Target, a tail assembly chaperone from Bacillaceae: MNIIDLDLLVSEPIQFKIGGEVFETPSSPSTQLVLQMVAIENKVKKAKNAEEQIHLLAEMVSLLLSQGERKVTIDEVLEKFSPVQMKKVVEVYQQKMTEINTNPN

Starting binder, an antibody Fv: VH: QVQLQESGAGLVKPSETLSLTCGVAGGSDTSRPQSWIRQPPGKGLEWIGEIVGDWWISYNPSLKSRVTISVDTSKSQFSLKLSSVTAADTAVYYCARLDYDDESDEYRSYWGQGTLVTVSS VL: DIQMTQSPSILSASVGDRVTITCRASQSIGSYLAWYQQKPGKAPTLVIYDATKLQSGVPSRFSGTESGTEFTLTISSLQPDDFATYYCQQSFDFSFTFGQGTKLEIK

Predicted starting complex, target first:
């Protein structure tokens, strides 16, 4: 029986430095991560105001930065990161996924 | 009542950038999901991308290297740019918006009337 | 990328017929599926969202079902206004893929 090495499909993780701390998140999201991101997006579709939008943005950042051993709470994100930083985390993650998906193989 | 209207050049030369704007009338919050869809003449619908709020943007993987969607909240508008166009990008382009009413737990989908963009050498 | 396969591509039917249009997803998408109706020269309009929920203002003769990766749109008694092209669209994975469409035309 041949072993199929699926680890060869894994790209390098994405690293973010915020407040002197480095957070790592996978560039190839697991199915569970995708489901959690979809759940947040569905909440965003229902958000009524800017405050709800900021909380959902913080929830997404908390999710993305918690994919390693370091777990980052929503409250910690809201306390320590600016809205610009939070938006940049999401933007970079989406761009990195897009670059990986558009590259042949 | 929300109304959407596409605007922009109807003729674009190959290799140039297609640029469209969707005006959103009716006092609409630009933080709602807003998207671009296209339909080549005689063919089916193709989703181009979506922006939710000003921070969540998704693109069709087959187009993502060439597409940019942005929102201008001060003008209640959102925009599409598609770079390096070819004849294959000739289509009717629609903008669309999805509202949600939590009292009825219902979505409402709004579409512009569509605008034909022709890519011609 | 999640592929959505509609069948049939063309469906000929008469007023009063019960018709069913099928859309199959290439993988599980939960209930994140919508059905749109499009008449010639017009923008699409939403008929069904969340696989089975009827959009407000759409006649009750329209219904949607889901079973695994297979989704259906059914019109229980076809009316003249229902002749149009129908598209399914998934919203599960941020690619928002449409099916290729089903043209429902008068027999």

The site is mostly helical. It includes a hydrophobic patch at Met37 and Val38, the acidic Glu41, a basic stretch of Lys45, Lys46 and Lys48, and a second hydrophobic surface around Val44, Leu57, Met60 and Val90. At the start, VH Trp55 and VH Trp56 cover that second surface, CDR-H1 and CDR-H3 meet the lysines, and the VL loops lie around Val38.

Binder residues always carry VH or VL, and residues without a prefix are the target's. Numbering is sequential along each chain. All structures here are computer models, and every effect on binding is estimated from them rather than measured. Each round alters the baseline, meaning the best design so far.

Round 1 changes VH Tyr107 to Lys in CDR-H3, where the tyrosine grazes Lys45 and Lys46. The change is predicted to make the binder far looser, and the starting design remains the baseline. The variant cannot be placed reliably on the target, so its contacts are unknown. A positive charge beside two target lysines is a plausible cause.

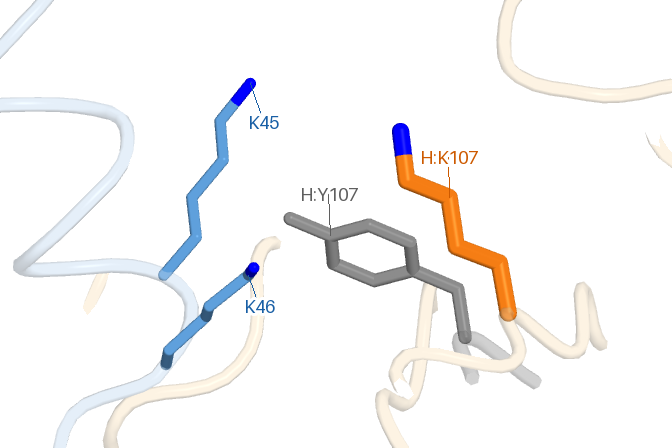
VH Tyr107 to Lys near Lys45 and Lys46, with the old side chain gray, the new one orange and target residues blue. The close-ups each come from a single predicted structure, whose polar contacts are dashed; the text counts only contacts that most of the models share.

Round 2 changes VH Val52 to Ile in CDR-H2, along with VL Asp93 to Leu and VL Phe96 to Ala in CDR-L3. VH Val52 rests on Val44, VL Asp93 has no lasting contact, and VL Phe96 brushes Glu41 and Lys45. The variant gives a large predicted gain in affinity, and all three changes enter the baseline.

The binder shifts on the target. VL Leu93 lies against Met37, Val38 and Met97, with backbone hydrogen bonds to Glu41 and Gln94. VH Ile52 stays on Val44, VL Ala96 makes no stable contact, and VH Glu50 is no longer close to the like charge of Glu41. Burying a leucine on the hydrophobic patch and easing that repulsion could both help, though this round cannot apportion the credit.

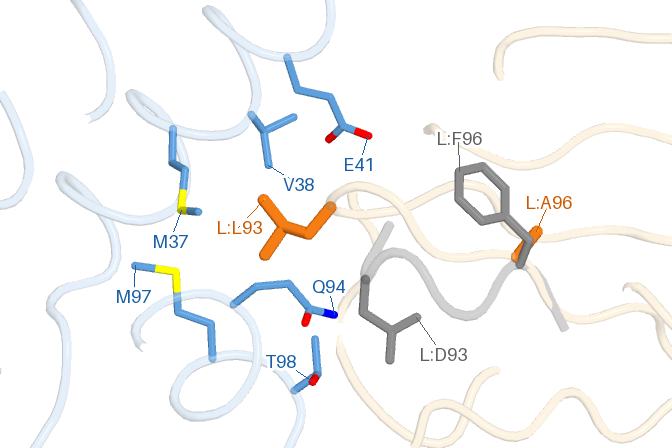
VL Asp93 to Leu and VL Phe96 to Ala near Met37, Val38, Glu41 and Met97, with the old binder laid onto the new pose.

Round 3 changes VH Ser31 to Asn, VL Ser91 to Lys and VL Leu93 to Arg. In CDR-H1, VH Ser31 contacts Lys48, Asn49 and Gln53. In CDR-L3, the VL Ser91 backbone bonds to Lys45, and VL Leu93 covers Met37 and Val38. This binder is expected to stick far worse than the baseline and is dropped. No dependable pose emerges, but adding positive charge near Lys45 and putting a charged group on a hydrophobic patch both look costly.

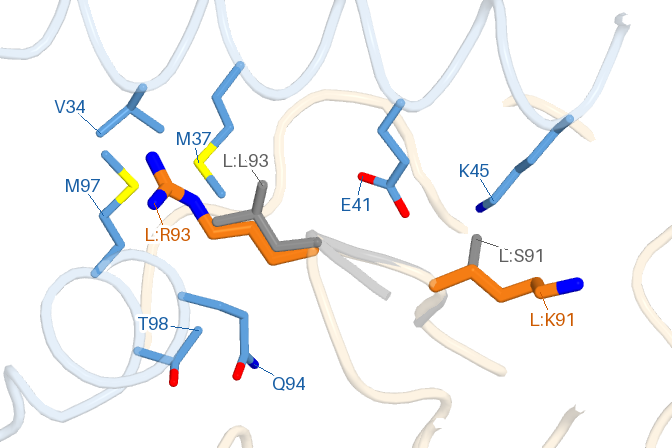
VL Leu93 to Arg and VL Ser91 to Lys near Met37, Glu41 and Lys45, with the variant laid onto the earlier pose.

Round 4 changes VH Tyr107, which now leans on Lys46, to Glu. The change likely loosens binding, by prediction, and is not kept. The glutamate finds no steady partner despite the nearby lysines, and VH Ile52 leaves Val44. Since both charges fare badly here, the ring's packing against the hydrocarbon part of a lysine probably matters more than matching its charge.

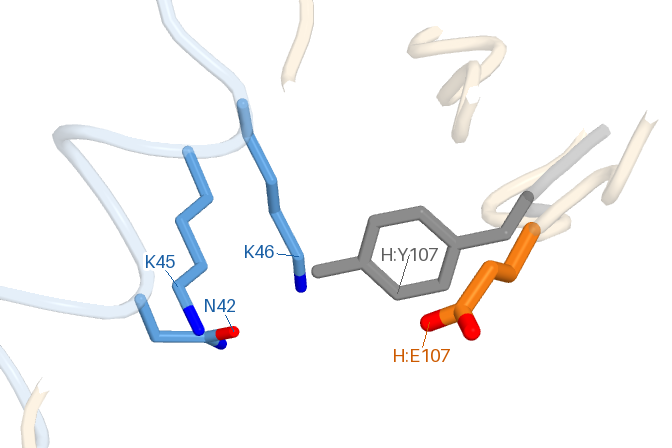
VH Tyr107 to Glu beside Asn42, Lys45 and Lys46.

Round 5 changes VH Ile52 to Val, VH Tyr107 to Glu and VL Phe94 to Gly. The first two touch Val44 and Lys46 respectively, while VL Phe94 in CDR-L3 sits against Glu41 and Met60. The result is a large predicted loss of affinity, so the baseline stands.

In a shifted pose, VH Val52 still reaches Val44, VH Glu107 is unpartnered and VL Gly94 only skims Glu41. New salt bridges from VH Glu50 to Lys45 and from VL Asp50 to Lys46 apparently cannot make up for two missing rings.

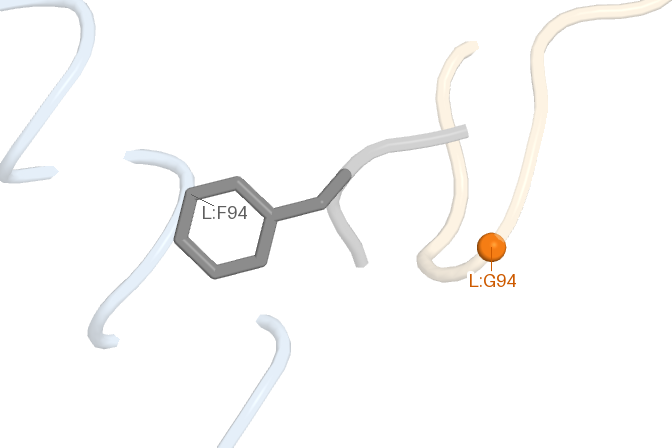
VL Phe94 to Gly, with the old binder laid onto the new pose and no target residue near enough to draw.

Round 6 changes VL Ser91, whose backbone hydrogen-bonds to Lys45, to Asp. The binder bearing it is predicted to stick better and becomes the baseline. The aspartate keeps the backbone bond and adds a salt bridge to Lys45, the likely source of the gain. Unlike the acid in round 4, it occupies a position that already holds the lysine by a hydrogen bond. Elsewhere, VH Trp56 gains a hydrogen bond to Gln53.

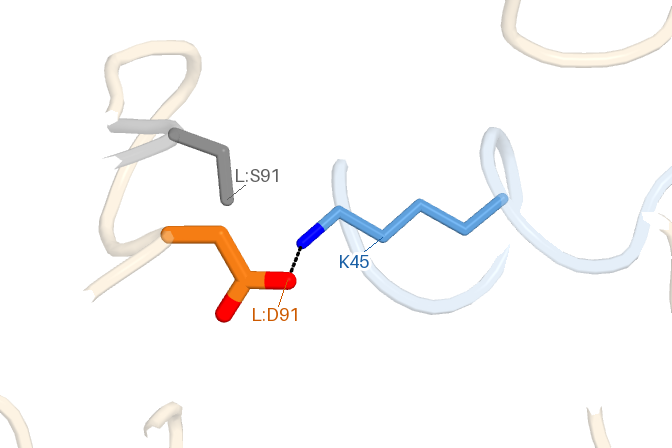
VL Ser91 to Asp beside Lys45.

Round 7 changes VL Phe94 to Tyr. The phenylalanine lies against Glu41 and Val44 and bonds to Glu41 through its backbone. The modelled binder comes out looser than the baseline and is set aside. The tyrosine contacts Met37, Gln94 and Met97 instead, and VH Glu50 again comes close to Glu41. The added hydroxyl may fit poorly where the ring sat, pushing it elsewhere.

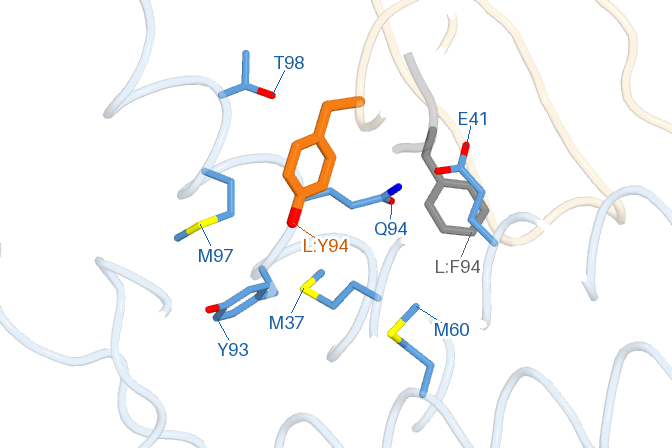
VL Phe94 to Tyr among Met37, Glu41, Met60, Gln94 and Met97.

Round 8 changes VL Gly30, a CDR-L1 residue with no regular target contact, to Leu. Predicted affinity rises, and the change joins the baseline. The leucine reaches Val38, probably extending hydrophobic cover of the patch from a position that had no side chain. VH Arg32 also regains a hydrogen bond to the Lys45 backbone.

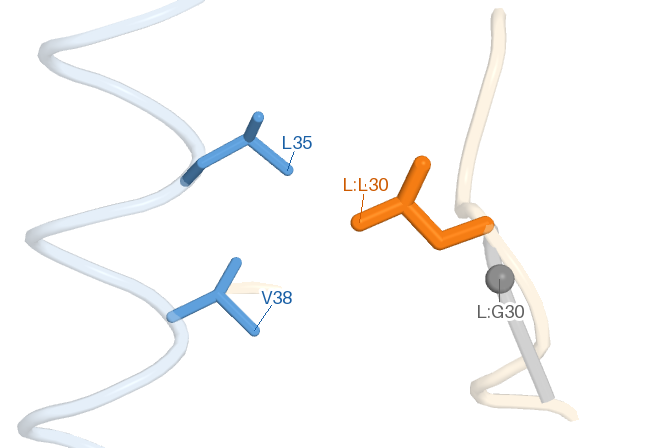
VL Gly30 to Leu beside Leu35 and Val38.

Round 9 changes VH Tyr100 to Arg, VH Tyr107 to Thr and VL Tyr32 to Ala. Both CDR-H3 tyrosines lean on Lys46, while VL Tyr32 in CDR-L1 covers Val38 and hydrogen-bonds to Asn42. This binder is expected to hold the target far less well than the baseline and is discarded.

The pose moves. VH Arg100 still touches Lys46, but VH Thr107 and VL Ala32 lose touch with the target. Removing three rings and adding a positive charge by the lysines may all contribute.

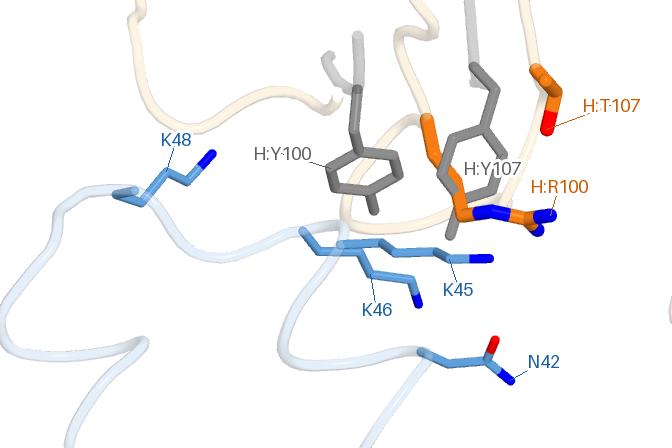
VH Tyr100 to Arg and VH Tyr107 to Thr near Asn42, Lys45, Lys46 and Lys48.

Round 10 changes VH Ser31 to Phe, VL Gln27 to Tyr and VL Leu93 to Val. VH Ser31 hydrogen-bonds to the Ala50 backbone and to Gln53, VL Gln27 in CDR-L1 grazes Asn101, and VL Leu93 contacts Met37, Val38 and Glu41. Together the changes are predicted to loosen binding, and none is kept.

VH Phe31 spreads over Lys48, Asn49, Ala50 and Gln53 without the serine's hydrogen bonds. VL Tyr27 has no stable contact, and the shorter VL Val93 retains only Val38. Either the lost bonds or the thinner hydrophobic cover could be responsible.

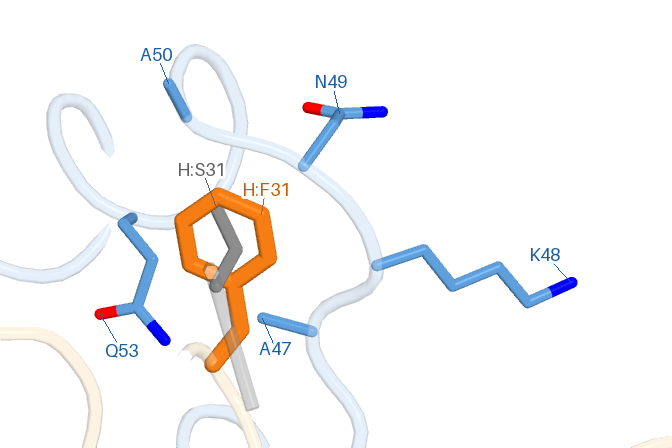
VH Ser31 to Phe beside Lys48, Asn49, Ala50 and Gln53.

Round 11 changes VL Phe92, a CDR-L3 residue resting on Val38, to Ser. Computed affinity falls, leaving the baseline in place. The binder repositions, with the VL Ser92 backbone bonding to Lys45 and VH Glu50 forming a salt bridge to the same lysine. These polar contacts seem a poor exchange for a ring on Val38.

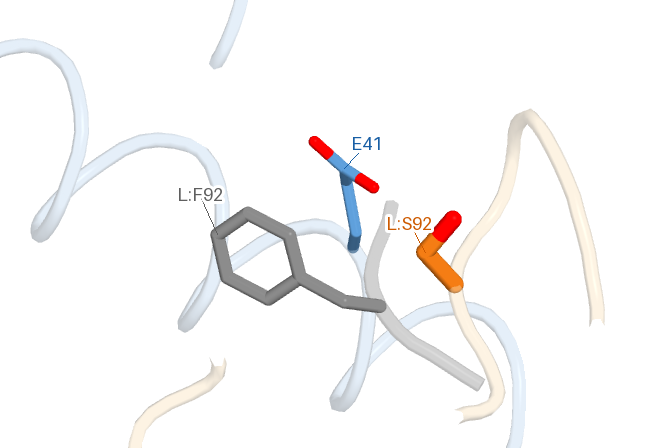
VL Phe92 to Ser near Glu41, with the old binder laid onto the new pose.

Round 12 changes VL Asp91, which holds Lys45 by a salt bridge and a backbone bond, to Tyr. The variant is predicted to stick worse than the baseline and is not carried forward. The tyrosine makes only glancing contact with Glu41 and Lys45, and VH Tyr107 slips off Lys45. Read with round 6, this suggests that a small acid suits the position better than a bulky ring.

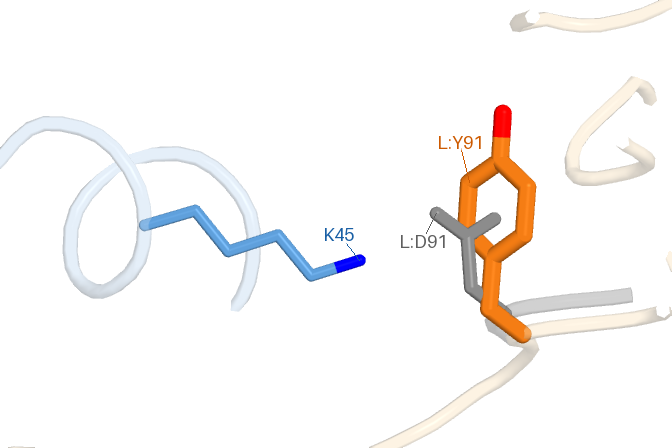
VL Asp91 to Tyr beside Lys45.

Round 13 changes VH Ile57 to Leu, VL Leu30 to Gly and VL Phe94 to Met. VH Ile57 in CDR-H2 brushes Gln94, VL Leu30 touches Val38, and VL Phe94 lies against Glu41, Val44 and Met60. The binder is expected to be looser, so the baseline holds.

VH Leu57 behaves much like the isoleucine, and VL Gly30 gives up Val38. VL Met94 keeps the backbone bond to Glu41 but turns to Met37 and Gln94. Undoing round 8 probably explains part of the loss, and the methionine's share is unresolved.

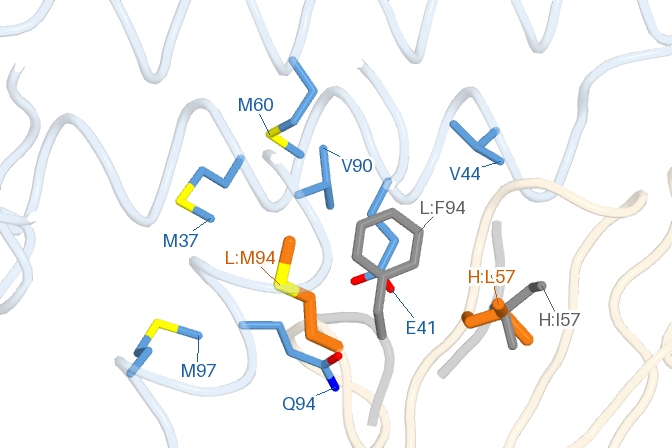
VL Phe94 to Met and VH Ile57 to Leu near Met37, Glu41, Val44, Met60 and Gln94.

Round 14 changes VL Leu93 to Gly. The leucine covers Met37 and Val38, and its backbone bonds to Glu41. The variant shows a large predicted loss of affinity and is dropped. The glycine hardly reaches Val38 or Glu41, and the pose shifts, bringing VH Glu50 near Glu41. The leucine side chain appears both to bury the patch and to help seat the binder.

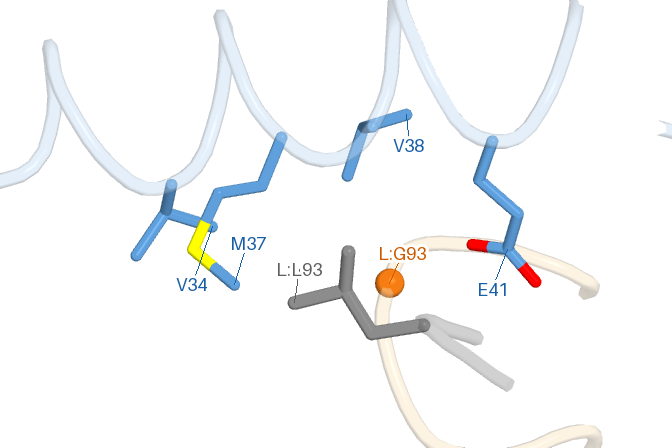
VL Leu93 to Gly beside Val34, Met37, Val38 and Glu41.

Round 15 changes VH Asp102 to Leu, VL Tyr32 to Gly and VL Phe94 to Tyr. VH Asp102 in CDR-H3 skims Lys48, VL Tyr32 contacts Val38 and Asn42, and VL Phe94 meets Glu41, Val44 and Met60. This binder is modelled as sticking far worse, and the baseline is unchanged.

VH Leu102 remains marginal, VL Gly32 has no lasting contact, and VL Tyr94 trades Val44 and Met60 for Met37 and Gln94. That tyrosine is already unfavorable alone in round 7, and losing VL Tyr32 plausibly adds to the cost.

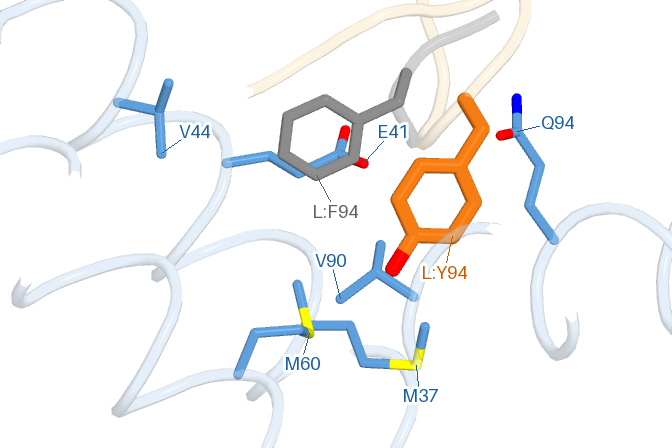
VL Phe94 to Tyr among Met37, Glu41, Val44, Met60 and Gln94.

Round 16 changes VL Phe94 to Gly on its own, at the contact with Glu41, Val44 and Met60. The prediction is a far looser binder, and the phenylalanine stays. Glycine keeps just a faint touch on Glu41 and loses the backbone hydrogen bond. Lost packing and a more flexible loop are likely reasons, and they may account for much of round 5 too.

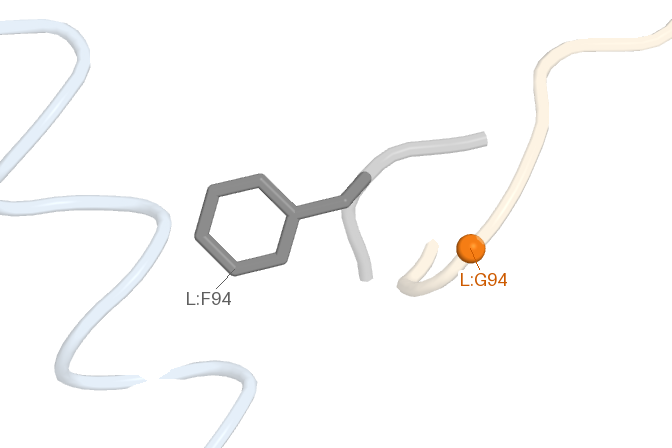
VL Phe94 to Gly, with the old binder overlaid on the new pose and no target residue within drawing distance.

Round 17 changes VL Leu93, in contact with Met37, Val38 and Glu41, to Asp, the starting residue. Predicted affinity drops steeply, and the leucine is retained. The aspartate leaves the hydrophobic patch for a hydrogen bond to Asn101, and VH Glu50 again approaches Glu41. An acid is probably ill suited to a nonpolar surface next to a glutamate. This single reversal points to VL Leu93 as a major part of the gain in round 2.

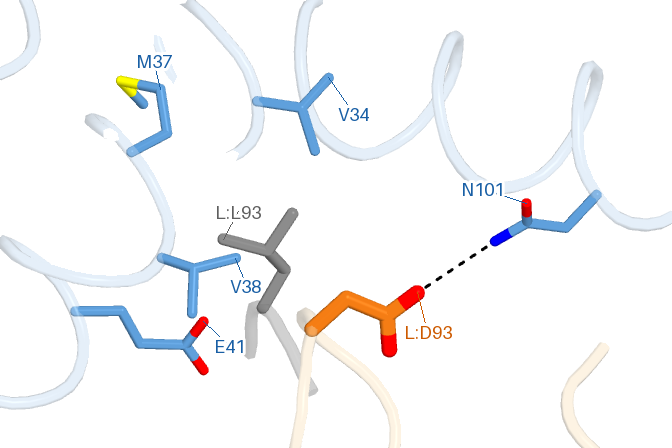
VL Leu93 to Asp near Met37, Val38, Glu41 and Asn101.

The best design overall is the baseline set in round 8. It carries VH Val52 to Ile, VL Gly30 to Leu, VL Ser91 to Asp, VL Asp93 to Leu and VL Phe96 to Ala. It is predicted to bind far better than the start, and its interface is modelled with confidence.

Final binder: VH: QVQLQESGAGLVKPSETLSLTCGVAGGSDTSRPQSWIRQPPGKGLEWIGEIIGDWWISYNPSLKSRVTISVDTSKSQFSLKLSSVTAADTAVYYCARLDYDDESDEYRSYWGQGTLVTVSS VL: DIQMTQSPSILSASVGDRVTITCRASQSILSYLAWYQQKPGKAPTLVIYDATKLQSGVPSRFSGTESGTEFTLTISSLQPDDFATYYCQQDFLFSATFGQGTKLEIK

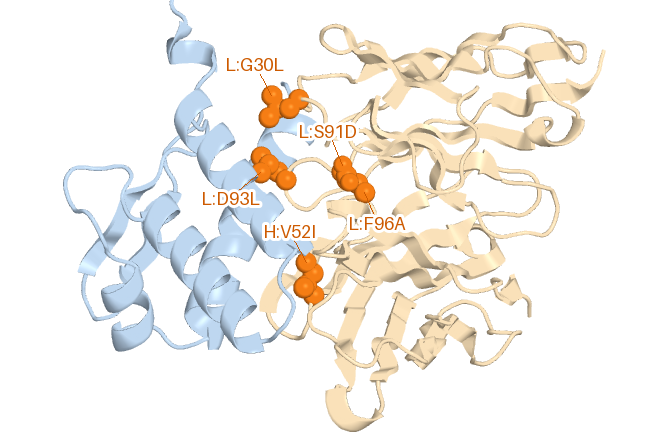
The whole final complex, with the target pale blue, the binder pale orange and side chains that differ from the start as orange spheres.

The predictions favor a binder anchored by CDR-L3. VL 93 does best with leucine over Met37 and Val38, and VL 94 with phenylalanine against Glu41, Val44 and Met60, where even tyrosine falls short. VL Phe92 and VL Leu30 add hydrophobic cover around Val38. VL Tyr32 probably helps there too, though it is never changed alone. At the basic stretch, the predictions favor an aspartate at VL 91 paired with Lys45 and a tyrosine at VH 107 lying along Lys45 and Lys46. VH Trp55 and VH Trp56 pack broadly around Gln53, and VH Asp54 pairs with Lys87, but no round tests these three.

The changes to avoid, by the same predictions, are glycine at VL 93 or VL 94, a charge on the Met37 and Val38 patch, either charge at VH 107, and small polar residues in place of packed rings. New positive charges near the lysines also look unfavorable, as do poses that bring VH Glu50 close to Glu41.